The target is a CdiI immunity protein domain-containing protein from Gammaproteobacteria.

Target sequence: MTFKPYHYDHVNDLLRYYASSMARPDIIAILDNGISSERDAQVFCEFIPLLLDQRLVDEESGNDVPVENGSATIADLHHEAGSFVCDAGFEPVWDAMLSKL

Starting minibinder: PRRFRFEFAFDEDDDDDDEAYLEFKYQFLKRIFEYLITAIRIYRELLRAFEDGDASEEEVRRAFREVRRLFREFLFIFARFYRIVFRRARAAQ

Modelled complex:
Amino acid sequence: MTFKPYHYDHVNDLLRYYASSMARPDIIAILDNGISSERDAQVFCEFIPLLLDQRLVDEESGNDVPVENGSATIADLHHEAGSFVCDAGFEPVWDAMLSKL
Amino acid sequence: PRRFRFEFAFDEDDDDDDEAYLEFKYQFLKRIFEYLITAIRIYRELLRAFEDGDASEEEVRRAFREVRRLFREFLFIFARFYRIVFRRARAAQ
């Protein structure tokens, strides 16, 4: 039994939105097509740690998302990204990225 | 559901560090730790099932790899948090 994600569609949408906001159509293509090569995995794994320096702002109100909720969302994004890489068979690439944090 | 926009949090060169930034990182680590604890629980359940003949060795190995992966993730993110705190303390001297 695999680890059950928090909100599969919501997390995927947020990763796509994040990649778009960073002007990374290459990341969006990887999300659409899957990780099919070590190069794809490396590109994706270099992108994801940038989440650690981000916070969420509610677009309707303009206010920061409360710290607990925003932090949990970023953690869910990071966790799902790790699952995406590892399920594709590139755990060593994910591990190498983690060792460089 | 509404979309959220991402904004740059505090970076390590910004001396406008505050309690909110550190609290944000602490809550992040707490959430990652919760994923790790859940993975450990699943591993223990599969290990017991394996001993009873109700799970395969491959299922147990996969669950163990997940525990190992999440433990490494927690340690490395914790180390990043520690470096941020240490760097800010040095800059304040």
């Amino acid at each position: 039994m695999t680890f059950k994600p928090y909100h599969y569609d919501h997390v995927n949408d947020l990763l796509r939105y994040y990649a778009s906001s960073m002007a990374r159509p290459d990341i969006i293509a990887i999300l659409d097509n899957g990780i099919s090569s070590e190069r794809d995995a490396q590109v994706f794994c270099e992108f994801i740690p940038l989440l650690l320096d981000q916070r969420l702002v509610d677009e309707e109100s303009g206010n920061d998302v409360p710290v607990e909720n925003g932090s949990a969302t970023i953690a869910d994004l990071h966790h799902e990204a790790g699952s995406f890489v590892c399920d594709a068979g590139f755990e060593p690439v994910w591990d190498a990225m983690l060792s460089k944090l | 559901p509404r979309r959220f926009r991402f904004e740059f949090a505090f970076d390590e060169d910004d001396d406008d560090d505050d309690e909110a930034y550190l609290e944000f990182k602490y809550q992040f680590l707490k959430r990652i730790f919760e994923y790790l604890i859940t993975a450990i629980r699943i591993y223990r359940e599969l290990l017991r099932a394996f001993e009873d003949g109700d799970a395969s060795e491959e299922e147990v190995r996969r669950a163990f790899r997940e525990v190992r992966r999440l433990f490494r993730e927690f340690l490395f993110i914790f180390a990043r948090f520690y470096r941020i705190v240490f760097r800010r303390a040095r800059a304040a001297q």

All the structures and binding effects described here were predicted by computation, and none was measured.

The first step made four swaps in the binder, R3L, F4P, E7K and F76V, and gave a poorer predicted binder than the starting design. F4, on the binder's first strand, had rested against target L56, D58 and V65, whereas proline only grazed the target. K7 lost the salt bridge and backbone pairing that E7 had made with target R55. On helix 2, V76 kept target L98 but no longer reached S99. Proline suits strands poorly and lysine should repel arginine, so several swaps could have contributed. The starting design remained the incumbent.

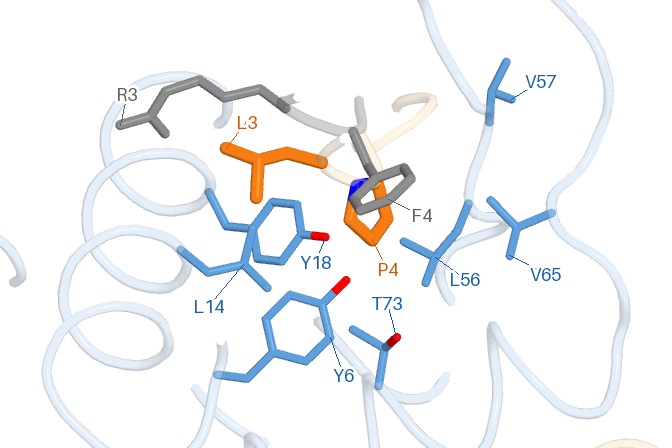
F4P and R3L near target L14, L56, V57 and V65, with old side chains in gray, new ones in orange and target residues in blue. The close-ups each come from a single predicted structure, whose polar contacts are dashed; the text goes by what most predictions agree on, which may be fewer bonds.

Next came F76Y alone, which left the modelled interaction about unchanged. The phenylalanine had lain against target L98 and S99, and the tyrosine settled among L52, H78, M97 and L98. Meanwhile, binder R83 lost its hydrogen bond to the backbone of target L101. The site seemed to accept either ring, and the incumbent kept F76.

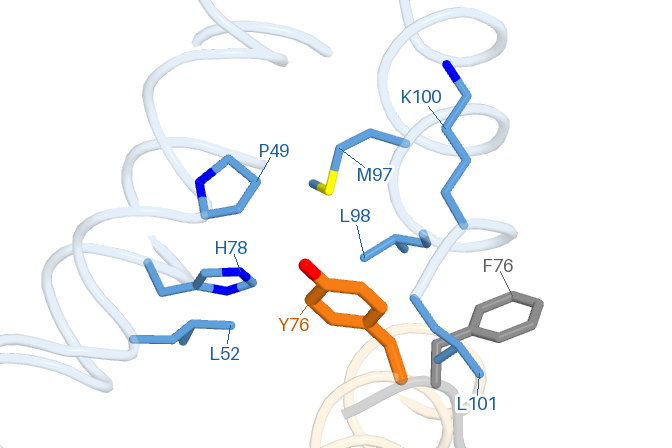
F76Y with target L52, H78, M97 and L98.

The third step, F4Y, was favored by the calculation. The new ring kept target L56 and V65 and exchanged D58 for L14, while neighboring binder R3 came to rest against target E59. No hydrogen bond appeared for the hydroxyl, so a better fit against the hydrophobic patch is the likelier explanation. Y4 was carried forward.

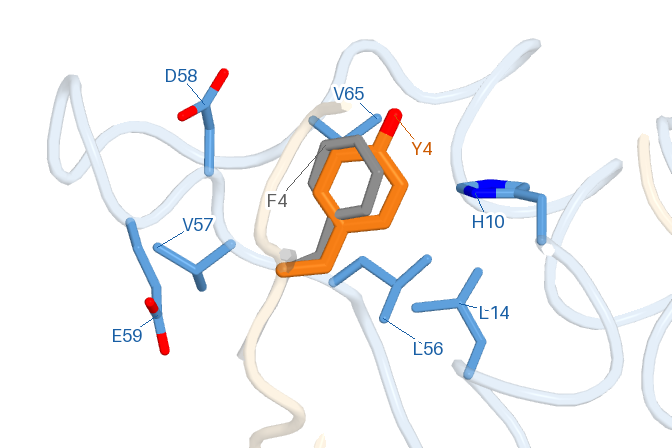
F4Y with target L14, L56, D58 and V65.

With Q27F, R62K, E66R and L70D added, the modelled interaction got stronger again. On helix 1, Q27 had touched target E68, and the phenylalanine covered V67 as well. On helix 2, D70 hydrogen-bonded to target H79, where leucine had only leaned against it. R66 lightly brushed target H79, S83 and D87, and position 62 had no lasting contact before or after. Binder R68 and R69 also gained salt bridges to target D95 and D87. Extra hydrophobic cover and better charge matching may both have helped, and all four swaps joined the incumbent.

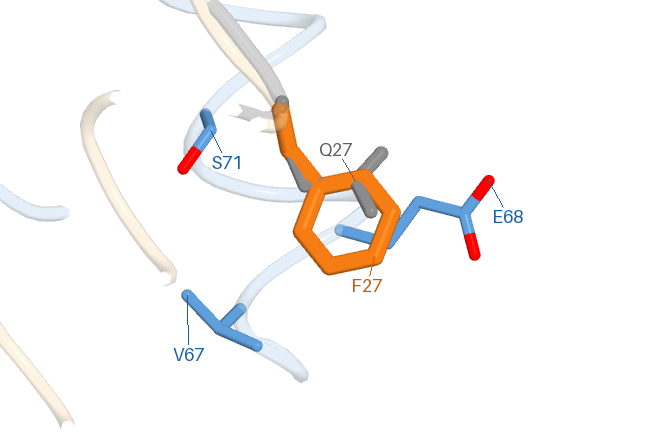
Q27F with target V67, E68 and S71.

Step five combined F6L, E7S, D54E and R72K and produced a better predicted binder. F6 had spread across target L14, Y17, Y18, Q54, L56 and L77, while leucine touched just Y18 and Q54. S7 gave up the salt bridge to target R55 but kept the backbone pairing and lay against R55 and L56. In the following loop, binder F10 took over from A9 in pairing with the backbone of target D53. K72 formed salt bridges to target E91 and D95, where arginine had engaged D95 and S99, and binder position 54 stayed out of the interface. Smaller side chains may have let the strand seat better, though no swap was tested alone. This variant became the incumbent.

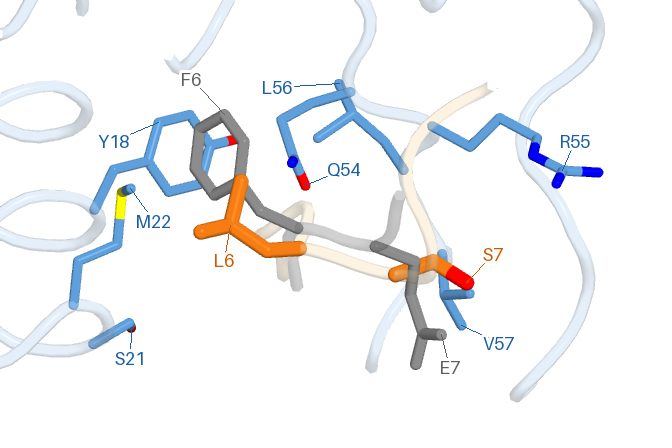
F6L and E7S with target Y18, Q54, R55 and L56.

R2E, A9Q, K30N and I77M together made no real difference to predicted binding. Q9 added a hydrogen bond to target Q54, and M77 sat more firmly on target H78 and L101 than isoleucine had. However, E2 put a negative charge near target D58, N30 lost a faint contact with target E68, and binder F24 and F28 lost backbone hydrogen bonds to target S71. Gains and losses may have cancelled, and none of the swaps was kept.

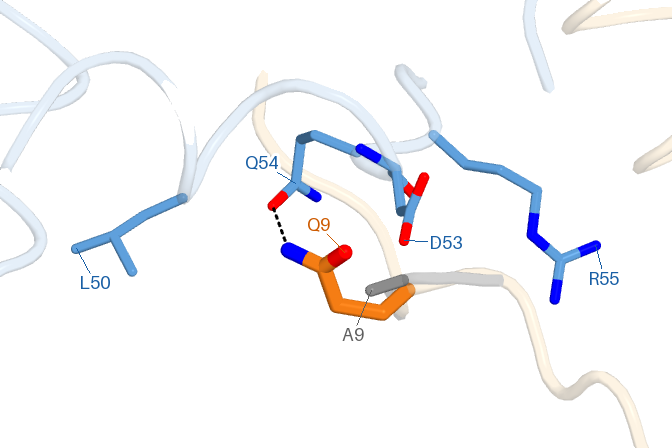
A9Q with target D53, Q54 and R55.

The calculation strongly disfavored step seven, which brought in R31E, E73M, F76Y and R80E. E31 still lay against target A72 and A75, but the charge reversal removed the salt bridge to D76. M73 stayed beside target H78 and H79 without the glutamate's hydrogen bonds to them. Y76 kept the phenylalanine's contacts, and E80 lost a marginal touch on target D53 and L101. Since F76Y had been neutral earlier, the lost polar pairings were the more likely cause.

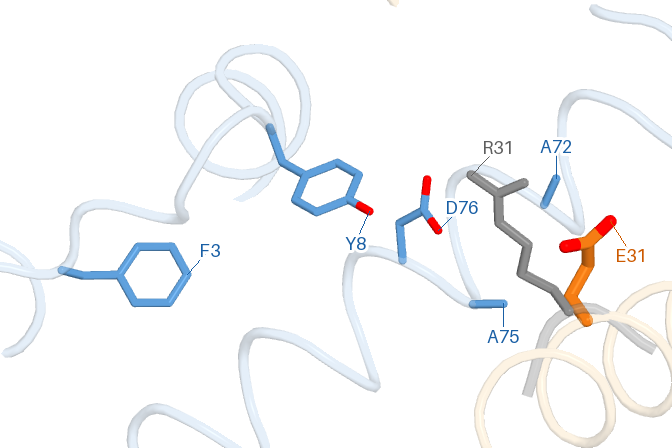
R31E with target A72, A75 and D76.

D17E, Y35I, I42V and R69Q followed, giving a far poorer predicted binder that could not be placed reliably on the target. Binder positions 17 and 42 had made no stable contact. Y35, however, had packed against target F3, D76 and H79 and hydrogen-bonded to D76, while R69 had lain along target C86 and E91 and paired with D87. Isoleucine has no hydroxyl and glutamine no charge, so these swaps plausibly loosened both helices at once.

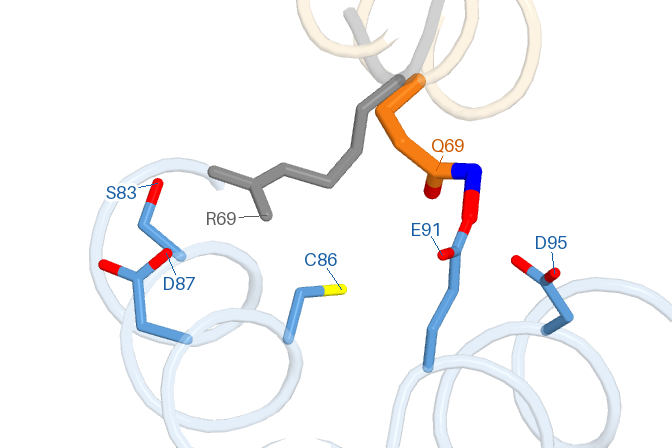
R69Q with target C86, D87 and E91.

In step nine, Y4P, A9L, Y21F and E73F made the modelled interaction much weaker. The binder shifted position, P4 left the target patch of L56, V65 and T73, and binder R3 and R5 lost their backbone pairing with target E59 and V57. L9 came away from target Q54. F21, lacking the hydroxyl that had bonded to target D53, lost contact too. F73 rested on target H78 and L98 but could not replace the histidine hydrogen bonds. The partly unpaired strand fitted disruption by proline, although the other swaps shared suspicion.

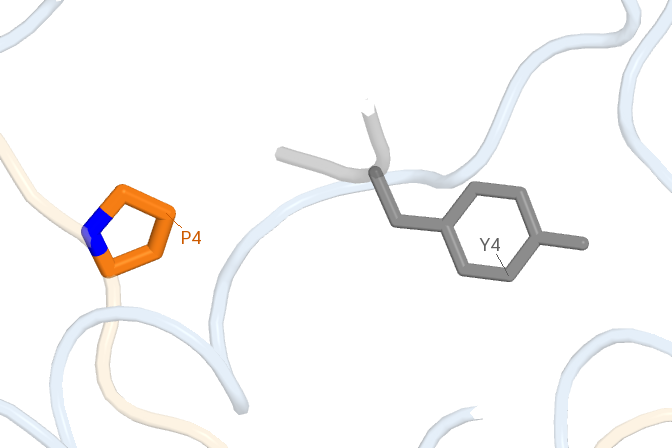
Y4P, with the old binder laid onto the new pose and no target residue close enough to be drawn.

A variant carrying R3L, F10P, R66E and D70L was heavily disfavored by the calculation. L3 kept its backbone pairing with target E59 and reached Y17, but lost the salt bridge to E59. P10 had no backbone NH to donate and lost the pairing with target D53, along with the ring's packing on D53 and R55. The two helix 2 swaps restored starting residues. E66 gave up the hydrogen bonds that R66 was by then making to target H79 and S83, and L70 leaned on H79, which D70 had come to touch only lightly. Weakening both ends of the paired strand probably mattered.

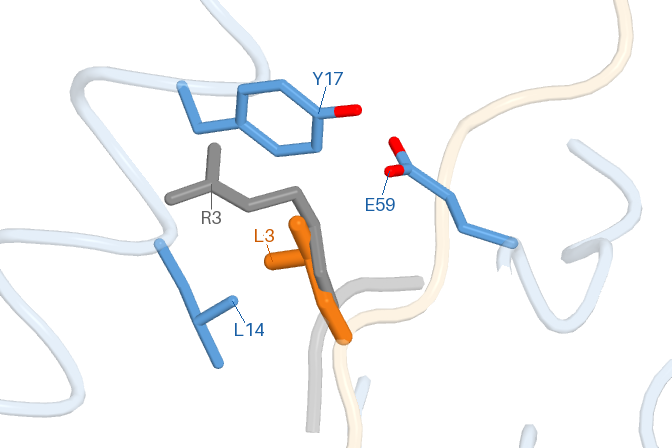
R3L with target L14, Y17 and E59.

Step eleven tried F8Y, F27L, R31K and R66K, and the result was a much poorer predicted binder with no dependable pose. In the incumbent, F8 had bonded through its backbone to target R55, F27 had covered target E68, R31 had paired with target D76, and R66 had bonded to target H79 and S83. Lysine keeps the charge but lacks arginine's reach and broad hydrogen-bonding group. That may have counted, but the contacts could not show which of these mild-looking swaps was responsible.

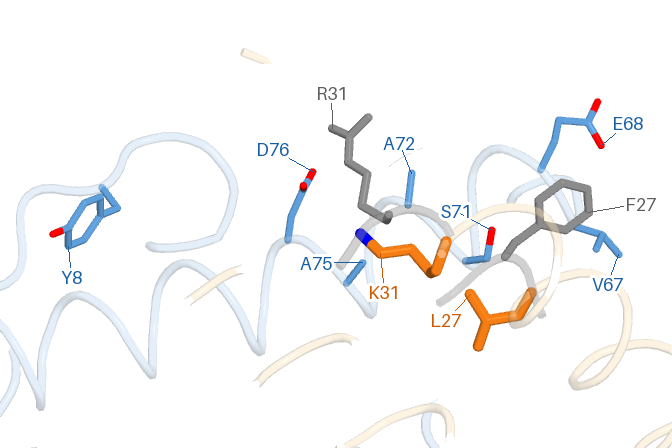
R31K and F27L with target V67, E68, A72, A75 and D76.

The modelled interaction also became far weaker with R3K, Y4P, F76V and R80K, again without a trustworthy pose. These swaps altered the arginine paired with target E59, removed the rings lying on target L56 and V65 and on L98 and S99, and replaced the peripheral binder R80. Every variant with proline at position 4 had fared badly, consistent with a need for regular strand backbone there, though it always came with other swaps.

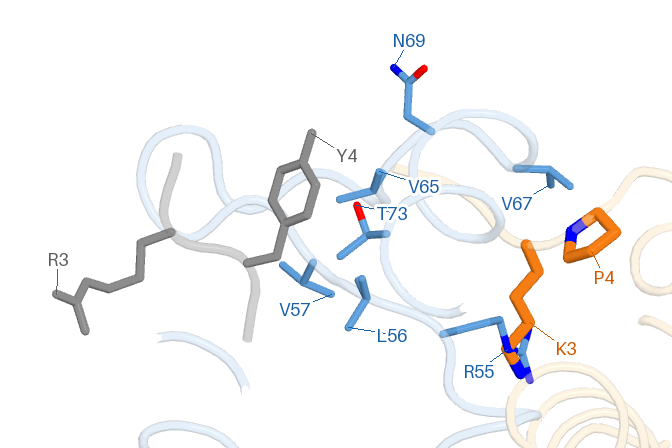
Y4P and R3K near target L56, V57, V65 and T73, with the variant laid onto the earlier design's pose.

L6I, F10W, K25L and A39S were disfavored by the calculation in step thirteen. I6 kept target Y18 and Q54 and added M22, W10 reproduced the phenylalanine's contacts, and binder position 39 stayed clear of the target. The clearest loss was on helix 1, where L25 could not keep the lysine's salt bridge to target D53. Binder S7 also slid from target R55 and L56 toward V57, so a less well seated strand may have contributed.

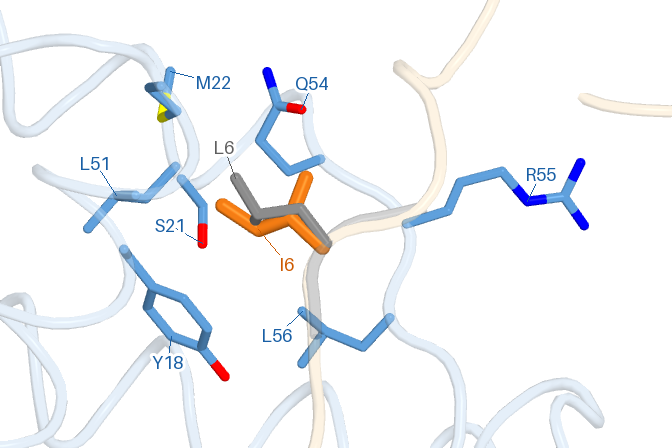
L6I with target Y18, M22 and Q54.

Introducing A9T, Y21F, F27I and Y35N yielded a far poorer predicted binder. T9 took over the backbone pairing with target D53 from binder F10, and I27 touched target V67 and S71 in addition to E68. But F21 again lost target D53, and the short N35 kept only target H79, giving up F3 and the hydrogen bond to D76. Losing both tyrosine-to-aspartate bonds probably outweighed the new contacts.

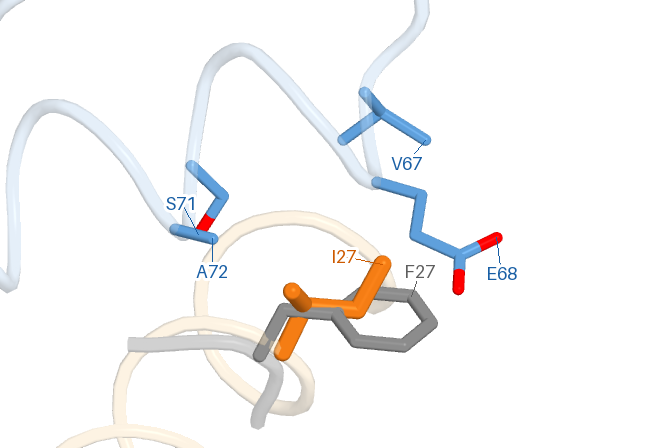
F27I with target V67, E68 and S71.

Step fifteen, made up of Y21I, F24Y, E73R and F76L, weakened the modelled interaction greatly. I21 made no lasting contact with target D53 or any other residue. Y24 kept target V67 and S71 but traded the hydrophobic I74 for R55 and G70. R73 still bonded to target H79 but no longer to H78, and L76 held target L98 without S99. The swaps at binder positions 21, 73 and 76 echoed losses in earlier disfavored variants, so the cost may have been spread among them.

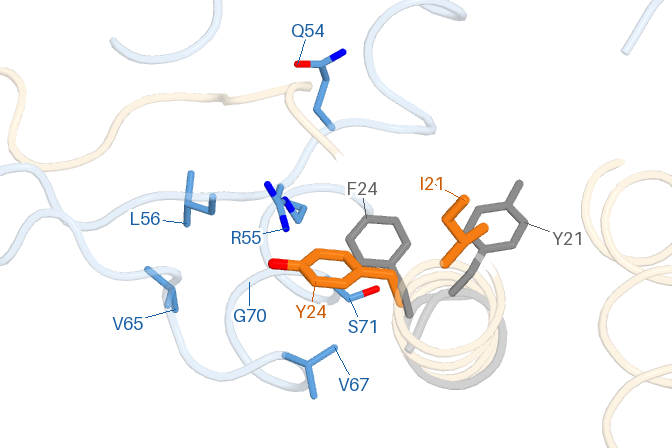
F24Y and Y21I with target R55, V67, G70 and S71.

The single swap F28Y gave a poorer predicted binder. The ring still sat among target L52, I74, A75 and H78, and it gained a hydrogen bond to H78. However, the backbone hydrogen bonds from binder positions 24 and 28 to target S71 both disappeared. Fitting a hydroxyl into this largely hydrophobic pocket may have nudged helix 1 out of place, and the incumbent kept F28.

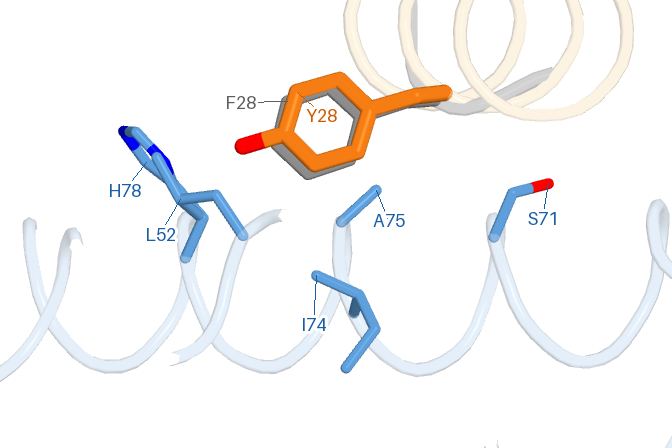
F28Y with target L52, S71, I74, A75 and H78.

The best design overall was therefore the one from step five, carrying F4Y, F6L, E7S, Q27F, D54E, R62K, E66R, L70D and R72K. It was a far better predicted binder than the start, and its interface was modelled with confidence.

Final sequence: PRRYRLSFAFDEDDDDDDEAYLEFKYFFLKRIFEYLITAIRIYRELLRAFEDGEASEEEVRKAFRRVRRDFKEFLFIFARFYRIVFRRARAAQ

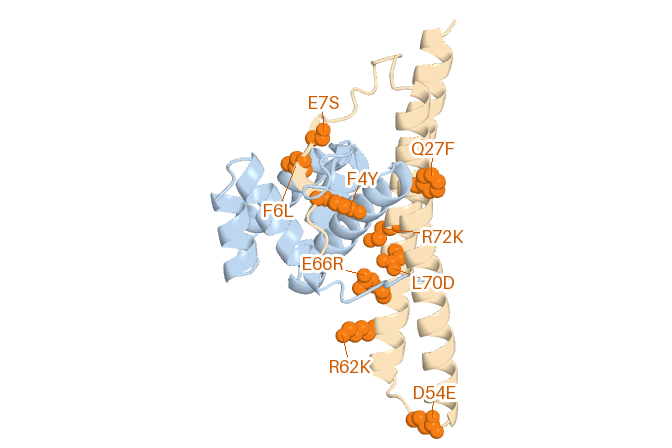
The whole final complex, with the target in pale blue, the binder in pale orange and side chains that differ from the start as orange spheres.

For this target, the predictions favored a binder whose residues 3 to 10 paired, backbone to backbone, with target E59, V57, R55 and D53. That stretch did best with arginine at 3 to meet target E59 and tyrosine at 4 on target L56 and V65. Leucine at 6 and serine at 7 sufficed, while every variant with proline at 4 or 10 was disfavored.

On helix 1, the predictions favored phenylalanines at 24, 27 and 28 over the target surface formed by L52, V67, E68, I74 and A75, with no hydroxyl at 28. Around them, the target's aspartates were best met by donors and positive charges: binder Y21 and K25 for D53, and binder R31 and Y35 for D76. On helix 2, the favored pattern was R66 and E73 hydrogen-bonding to the target's H78, H79 and S83 region, R69 and K72 facing target D87, E91 and D95, and an aromatic ring at 76 on target L98. Most of these preferences were inferred from grouped swaps, and only positions 4, 28 and 76 were tested alone. Taken together, the predictions argued against breaking the strand, shrinking the ring at 4, 35 or 76, or stripping polar partners from the target's acids and histidines.